# Antibody Fv variants against an Alteromonadaceae phosphopantetheine-binding protein

The target was a phosphopantetheine-binding protein from Alteromonadaceae.

Target sequence: MNNEQTLKTVITRLILEIAPEADIESLDPNEDFREELDLDSIDFMNLLEAVNLETGVTISESDYDQVNTLQSMIEYIESKK

Starting Fv, with heavy (HC) and light (LC) chains each numbered sequentially: VH: QVQLQESGPGLVKPSETLSLTCTVSGFLDTSDEKHWVRQAPGKGLEWLGVILPFGGTMYNTPFTSRLTISVDTSKNQFSLKLSSVTAADTAVYYCARITSNKEAHWGQGTLVTVSS VL: EIVLTQSPDFQSVTPKEKVTITCRASQSVSKFLHWYQQKPDQSPKLLIKHASKLVSGIPSRFSGSGSGTDFTLTINSLEAEDAATYYCQQVDSLPRTFGQGTKLEIK

Predicted complex (target, then binder):
């Protein structure tokens, strides 16, 4: 069990709490997940707040383009631990 | 059906703080987005800001130093305070809630006039 | 900030005609665009969410299309009650922004 697997599980759970109809099972972790999962600007902000509460990592607005895929978000969070 | 109603003074003096409350009939779901939008007489819609389910706020850029949005779940209310008002802040102010299913519910709007 | 430009600003229309209103974004908003209707002295009413999804309770004569930067609201057979001002709103980015509005009047 590694941190990348744990973060993937956490992030996908948080996405489903925000957007219950999101098709996580079909998500390519390297594709833009907002486009793939229909997450608008507020959905994305809710996700970032939930990530902060769960992991302690704050993703600043200047870094939003670095976290637009599931894989890049995992890497960002790992880099800040 | 959920109903929203704005309340507060209809007249505010320049340099003072505009304060409005949105009351949600029944239950104010904490998972909802809670927005404020305004419309100056004869003009279009202007998004002011939102308070998110986790309590974070986002304000439109011109308002970041003057605007506060807050929620009181025990009263099923969320509120707007806009400080240092001028005549340019005269508008109809709307509260709106957006559900997780992206259903939108708007209040009737309340006119606030800024005049001495 | 993303600027939304609607066309036309004003249109005088005859009942039963097809009406098309456009919204152009200054940058891509993907499909994250909403259409609102506002009648005089009333609050805005959401018609179309995410470019093309008709909101429950809205008549099927309303439809939306487009993605990226170019979007269209269509009223297939205009009714007198459709006289209103229509606004697009992008929800892709913060701050959220509205178009300047398109006013429809009945001839």
């Amino acid at each position: 069990m590694n941190n990348e697997q744990t973060l993937k599980t956490v992030i996908t759970r948080l996405i489903l709490e925000i957007a219950p109809e999101a098709d996580i099972e079909s998500l390519d972790p390297n594709e833009d997940f907002r486009e793939e999962l229909d997450l608008d600007s507020i959905d994305f902000m809710n996700l970032l707040e939930a990530v902060n509460l769960e992991t302690g990592v704050t993703i600043s607005e200047s870094d939003y383009d670095q976290v637009n895929t599931l894989q890049s978000m995992i890497e960002y969070i790992e880099s800040k631990k | 059906q959920v109903q929203l109603q704005e309340s507060g003074p209809g007249l505010v003096k320049p340099s003072e703080t505009l304060s409005l409350t949105c009351t949600v009939s029944g239950f104010l779901d904490t998972s909802d987005e809670k927005h404020w939008v305004r419309q100056a007489p004869g003009k279009g819609l202007e998004w002011l800001g939102v308070i998110l389910p986790f309590g974070g706020t986002m304000y439109n850029t011109p308002f970041t130093s003057r605007l506060t949005i807050s929620v009181d779940t025990s009263k099923n209310q969320f509120s707007l305070k806009l400080s240092s008002v001028t005549a340019a802040d005269t508008a109809v102010y709307y509260c709106a809630r957006i559900t997780s299913n992206k259903e939108a519910h708007w209040g009737q709007g309340t006119l606030v006039t800024v005049s001495s | 900030e993303i600027v939304l430009t609607q066309s036309p600003d004003f249109q005088s229309v005859t009942p039963k005609e097809k009406v098309t209103i456009t919204c152009r974004a200054s940058q891509s908003v993907s499909k994250f665009l909403h259409w609102y209707q506002q009648k005089p002295d009333q609050s805005p009413k959401l018609l179309i969410k995410h470019a093309s999804k008709l909101v429950s309770g809205i008549p099927s004569r309303f439809s939306g299309s487009g993605s990226g930067t170019d979007f269209t609201l269509t009223i297939n057979s205009l009714e007198a009650e459709d006289a209103a001002t229509y606004y697009c709103q992008q929800v892709d980015s913060l701050p959220r922004t509205f178009g300047q509005g398109t006013k429809l009047e009945i001839k």

Nothing here was measured; every structure and effect on binding came from a structure prediction model.

## The loops around target Asp40 and Ser41

Round 1 tested LC Leu94Ile in CDR-L3, and predicted affinity was essentially unchanged. Leucine had rested against target Ser41, Ile42 and Met45, whereas isoleucine reached only Ile42. The wider contact apparently added little, and the starting design remained the parent.

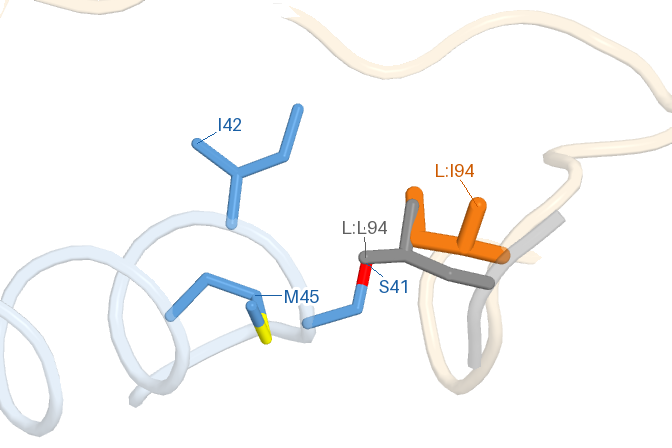
LC Leu94Ile beside target Ser41, Ile42 and Met45, with the old side chain gray, the new one orange and target residues blue. Each close-up shows one of several predicted models, with close polar atoms joined by dashes; the description keeps to bonds found in a majority of the models.

Round 2 combined HC Lys102Asp in CDR-H3 with LC Phe32Tyr in CDR-L1, and the modelled interaction got much weaker. In the parent, the lysine formed salt bridges with target Asp40 and Asp43, and the phenylalanine covered Asp38, Leu39 and Asp40. The variant could not be placed reliably, so its contacts were unknown. Repulsion between carboxylates was a plausible cause, although neither substitution was tested alone.

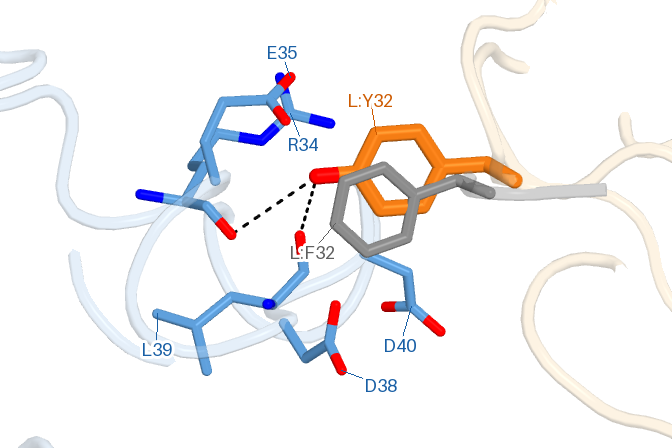
LC Phe32Tyr with target Arg34, Glu35 and Asp38 to Asp40.

In round 3, LC Leu94Gly made no appreciable difference to predicted binding. Glycine only grazed target Ser41, giving up Ile42 and Met45, and HC Pro53 lost contact with target Asn46. That the whole side chain could go suggested it carried little of the interface.

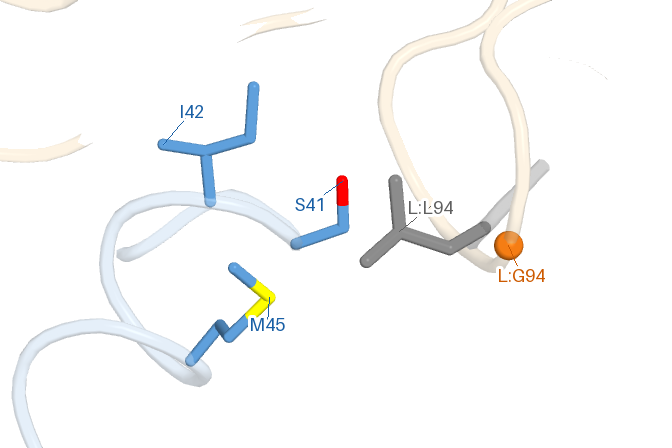
LC Leu94Gly with target Ser41, Ile42 and Met45.

Round 4 introduced HC Lys102His, which left predicted affinity about level. The two salt bridges gave way to a hydrogen bond and packing with target Asp43, while LC His50 gained a hydrogen bond to target Asp40. Hydrogen bond donors therefore seemed able to stand in for lysine at this acidic patch.

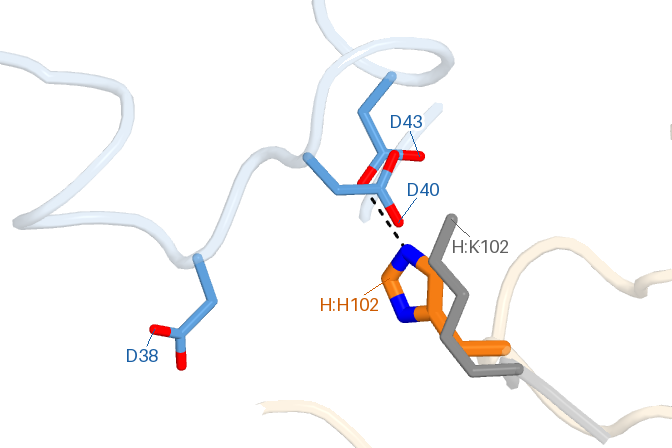
HC Lys102His with target Asp38, Asp40 and Asp43.

## The target's Ile42 helix and neighbouring loops

Round 5 paired HC Val50Trp in CDR-H2 with LC Ser93Glu in CDR-L3, and predicted affinity decreased. Tryptophan touched target Ile42 as valine had, but HC Leu52 lost its contact with that residue. Glutamate, like serine, merely brushed target Ser41. Either crowding by the indole or extra negative charge near an acidic surface could have been responsible.

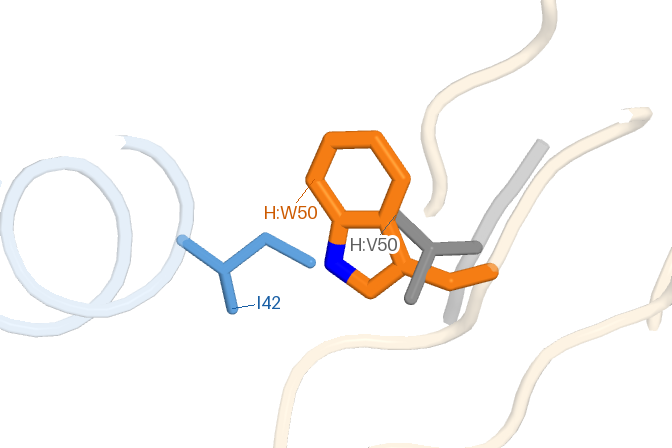
HC Val50Trp with target Ile42.

With HC Val50Tyr/Gly55Val in round 6, the modelled interaction was about as strong as the parent's. The pose shifted: tyrosine hydrogen-bonded to target Asn46 in place of valine's Ile42 contact, and HC Val55 met target Asn46 and Glu49, where glycine had had no stable partner. HC Glu33 and Leu52 also exchanged target Ile42 for Asn46, so gains and losses may have cancelled.

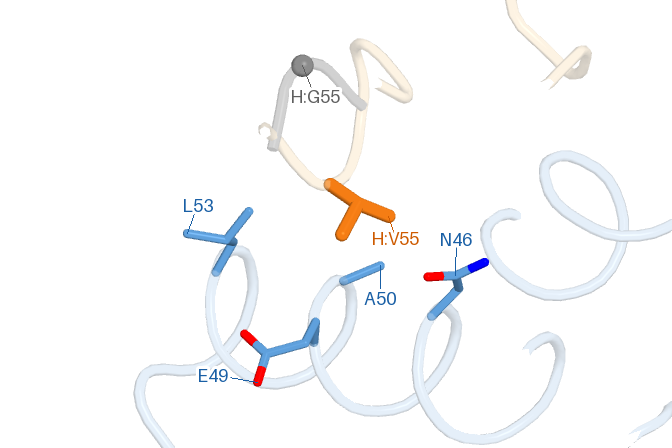
HC Gly55Val with target Asn46, Glu49, Ala50 and Leu53, the old binder superimposed on the new pose.

Round 7, HC Lys102Tyr with LC Lys53Tyr in CDR-L2, was predicted to impair binding severely. No dependable model of the complex emerged. The pair removed two positive charges, one bridging target Asp40 and Asp43 and the other just reaching Asp38, which probably worsened the electrostatic match.

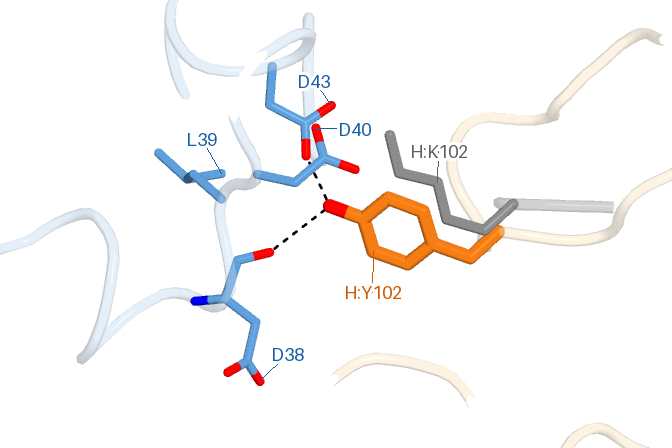
HC Lys102Tyr with target Asp38, Leu39, Asp40 and Asp43.

In round 8, HC Leu52Lys with LC Phe32Ile weakened the modelled interaction. Leucine had lain against target Ile42 and Glu49; lysine kept Ile42, added Met45 and formed a salt bridge with Glu49. Isoleucine lacked the ring's contact with target Leu39, and LC Ser30 lost its hydrogen bond to target Glu35. The added salt bridge was evidently too little to offset the pair's costs.

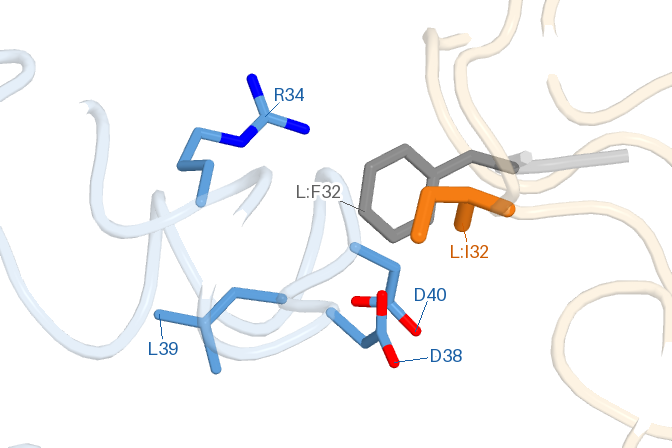
LC Phe32Ile with target Arg34, Asp38, Leu39 and Asp40.

Round 9 tested HC Glu33Asn/Ser100Arg, and predicted affinity increased greatly. In CDR-H1, glutamate had held its negative charge close to target Asp40 and Asp43. Asparagine removed that charge, kept the packing against target Ile42 and hydrogen-bonded to Asn46. In CDR-H3, serine had scarcely reached target Ile18, whereas arginine lay along Ile18 and Pro20 and hydrogen-bonded to the Glu17 backbone. The HC Gly56 backbone also gained a hydrogen bond to target Glu49.

Relief of repulsion and a broader footprint may both have helped, but their shares could not be separated. This variant became the parent.

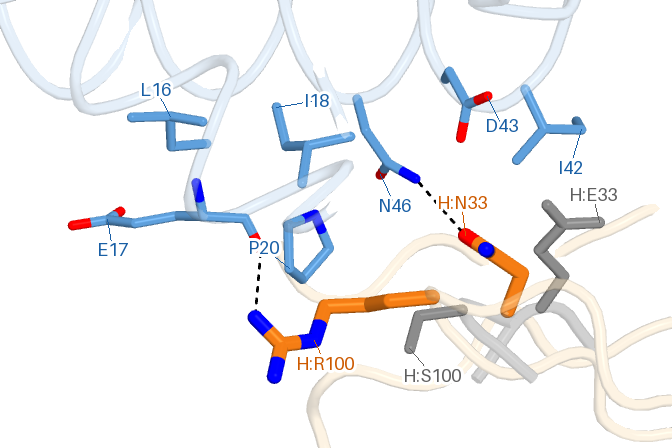
HC Glu33Asn/Ser100Arg with target Glu17, Ile18, Pro20, Ile42, Asp43 and Asn46.

LC Phe32Trp/Leu94Ile, in round 10, lowered predicted affinity relative to the new parent. Tryptophan retained phenylalanine's contacts and added target Arg34, while isoleucine traded packing against target Ser41 and Met45 for glancing contact with Ser41 and Ile42. Since LC Leu94Ile had been neutral in the earlier parent, the larger ring was the likelier cause, though its contacts did not show why.

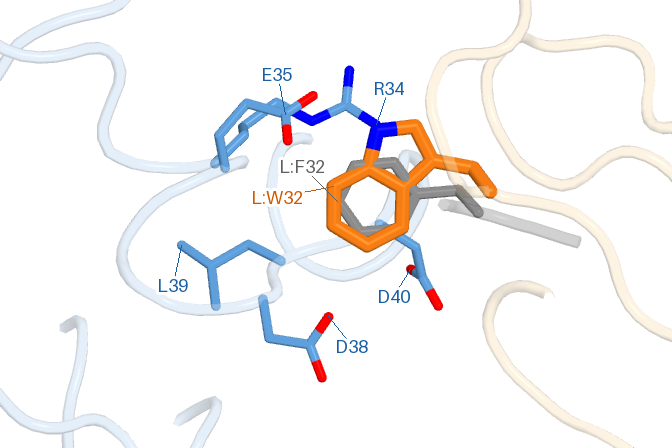
LC Phe32Trp with target Arg34, Glu35 and Asp38 to Asp40.

Round 11 brought HC Leu52Phe/Lys102Thr, and the modelled interaction got weaker. Phenylalanine kept target Ile42 and Met45 but lost Asn46 and Glu49, and threonine offered no lasting contact in place of the salt bridges to Asp40 and Asp43. HC Arg100 rearranged, losing its bond to target Glu17 and pairing with Glu21, which apparently did not compensate.

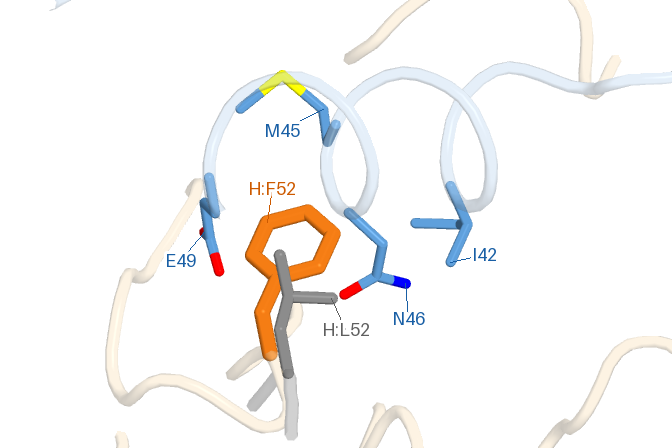
HC Leu52Phe with target Ile42, Met45, Asn46 and Glu49.

## CDR-L3 at the start of the target helix

In round 12, LC Ser93Thr left predicted affinity much as it was. Both residues only skimmed target Ser41, so the added methyl group presumably had little to engage.

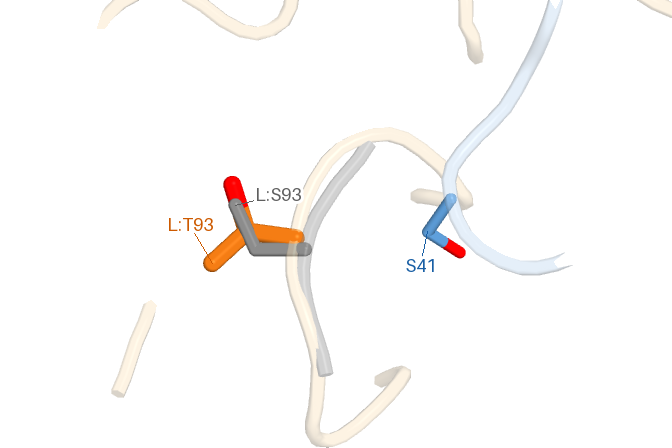
LC Ser93Thr with target Ser41.

Round 13, LC Arg96Trp, was predicted to improve binding. Arginine had formed a salt bridge with target Asp40, hydrogen-bonded to Ser41 and touched Ile42. Tryptophan preserved the last two interactions and packed against Asp40 instead. Its rigid indole offers both a donor NH and a broad nonpolar face, which may have suited adjacent serine and isoleucine residues better. Despite losses elsewhere, including the hydrogen bond from LC His50 to target Asp38, this variant became the parent.

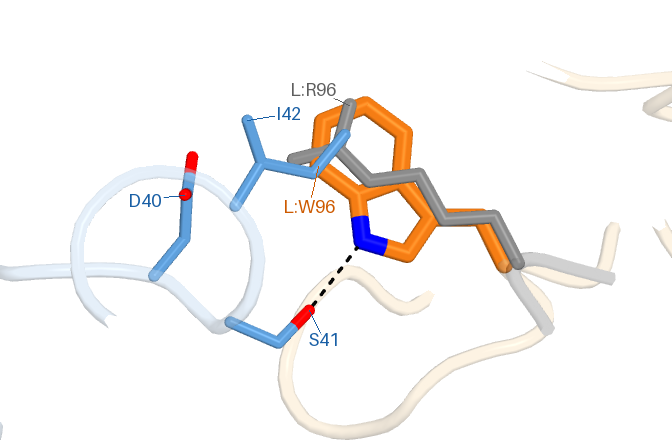
LC Arg96Trp with target Asp40, Ser41 and Ile42.

Round 14 tested LC Lys53His/Val91Tyr, and predicted affinity decreased sharply. In this parent LC Lys53 had a salt bridge with target Asp38, which histidine did not replace. Tyrosine still touched target Asp40 but lost the hydrogen bonds from valine's backbone to Ser41, and LC Asp92 lost both its hydrogen bond and salt bridge to target Arg34. The bulky ring may have displaced the loop, although the missing charge could also have mattered.

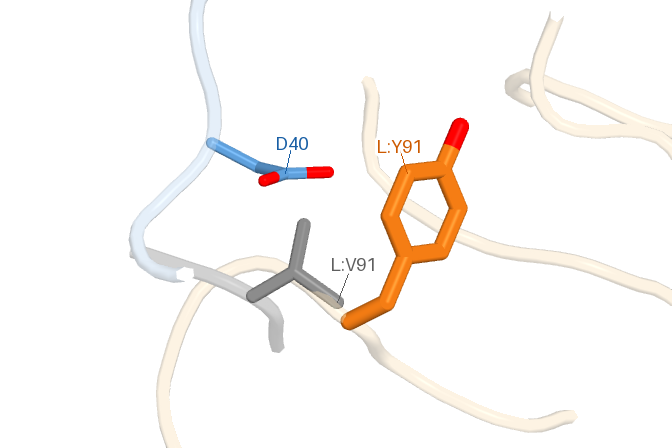
LC Val91Tyr with target Asp40.

## The flanks near target Glu21, Asp38 and Leu53

HC Lys34Leu/Asn101Thr, in round 15, had no clear effect on predicted binding. Neither residue at HC 34 in CDR-H1 engaged the target consistently, and threonine in CDR-H3 leaned on target Glu21 as asparagine had. HC Leu52 lost target Met45 and HC Gly56 its bond to target Glu49, without evident net cost. The parent was retained.

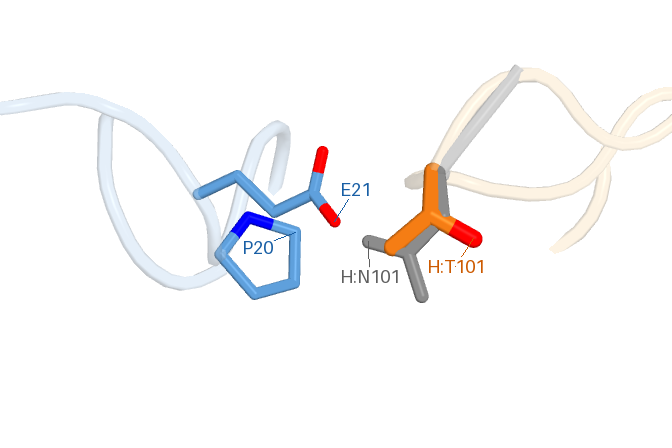
HC Asn101Thr with target Pro20 and Glu21.

In round 16, LC Lys31Arg/Phe32His made the modelled interaction weaker. Arginine kept the salt bridge to target Asp38 and added a hydrogen bond to the Glu35 backbone. Histidine hydrogen-bonded to target Asp38 and the Leu39 backbone but packed only against Asp40, whereas phenylalanine had also covered Arg34, Asp38 and Leu39. The extra polar bonds may not have repaid the lost packing.

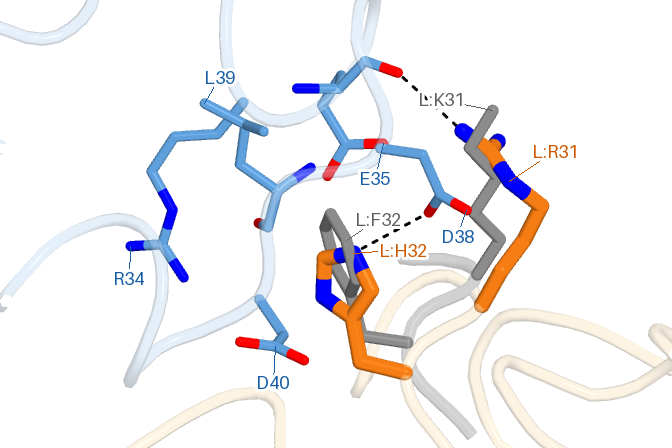
LC Lys31Arg/Phe32His with target Arg34, Glu35 and Asp38 to Asp40.

Round 17 introduced HC Phe54Leu/Asn101Thr, and predicted affinity increased. In CDR-H2, leucine kept phenylalanine's contacts with target Glu49 and Leu53 and added Ala50, while threonine again preserved the Glu21 contact. Round 15 hinted that the leucine mattered more, perhaps by fitting the helix more closely, but neither substitution was isolated. Both were carried forward.

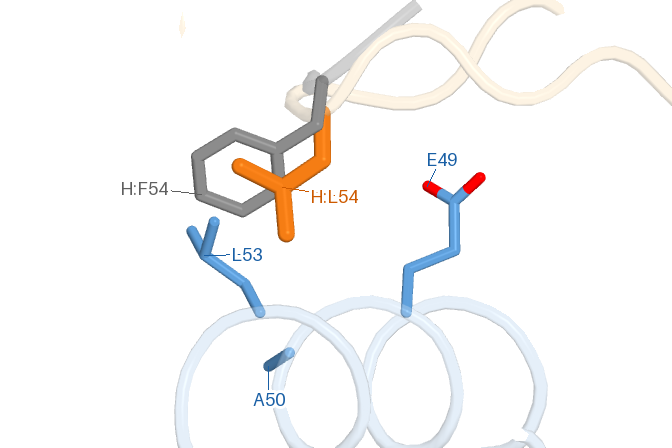
HC Phe54Leu with target Glu49, Ala50 and Leu53.

## The interface as a whole

The top-ranked variant carried HC Glu33Asn/Phe54Leu/Ser100Arg/Asn101Thr and LC Arg96Trp. Its interface was modelled with confidence, and its predicted binding was far stronger than the starting design's.

Final sequence: VH: QVQLQESGPGLVKPSETLSLTCTVSGFLDTSDNKHWVRQAPGKGLEWLGVILPLGGTMYNTPFTSRLTISVDTSKNQFSLKLSSVTAADTAVYYCARITRTKEAHWGQGTLVTVSS VL: EIVLTQSPDFQSVTPKEKVTITCRASQSVSKFLHWYQQKPDQSPKLLIKHASKLVSGIPSRFSGSGSGTDFTLTINSLEAEDAATYYCQQVDSLPWTFGQGTKLEIK

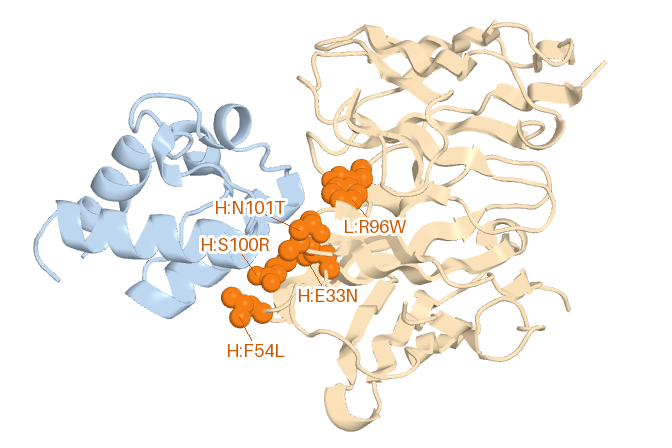
The final complex, with the target pale blue, the binder pale orange and side chains differing from the start as orange spheres.

The predictions favored positive or hydrogen-bonding side chains facing the target's aspartates: lysine or histidine at HC 102, lysines at LC 31 and 53, and neutral asparagine at HC 33. Charge was not always preferred, since tryptophan outranked arginine at LC 96, beside target Ser41 and Ile42.

They also favored aliphatic residues at HC 50, 52 and 54 along the target helix, and a long arginine at HC 100 reaching target Glu17 to Pro20. The best models kept LC Phe32 over the target's Asp38 loop, compact LC Val91 with its backbone bonded to target Ser41, and LC Asp92 paired with target Arg34. LC 93 and 94 looked more permissive.

The features to avoid, all inferred from paired substitutions, were acidic residues near target Asp40 and Asp43, loss of the HC 102 contacts, replacement of LC Phe32, tyrosine at LC 91 and tryptophan at HC 50.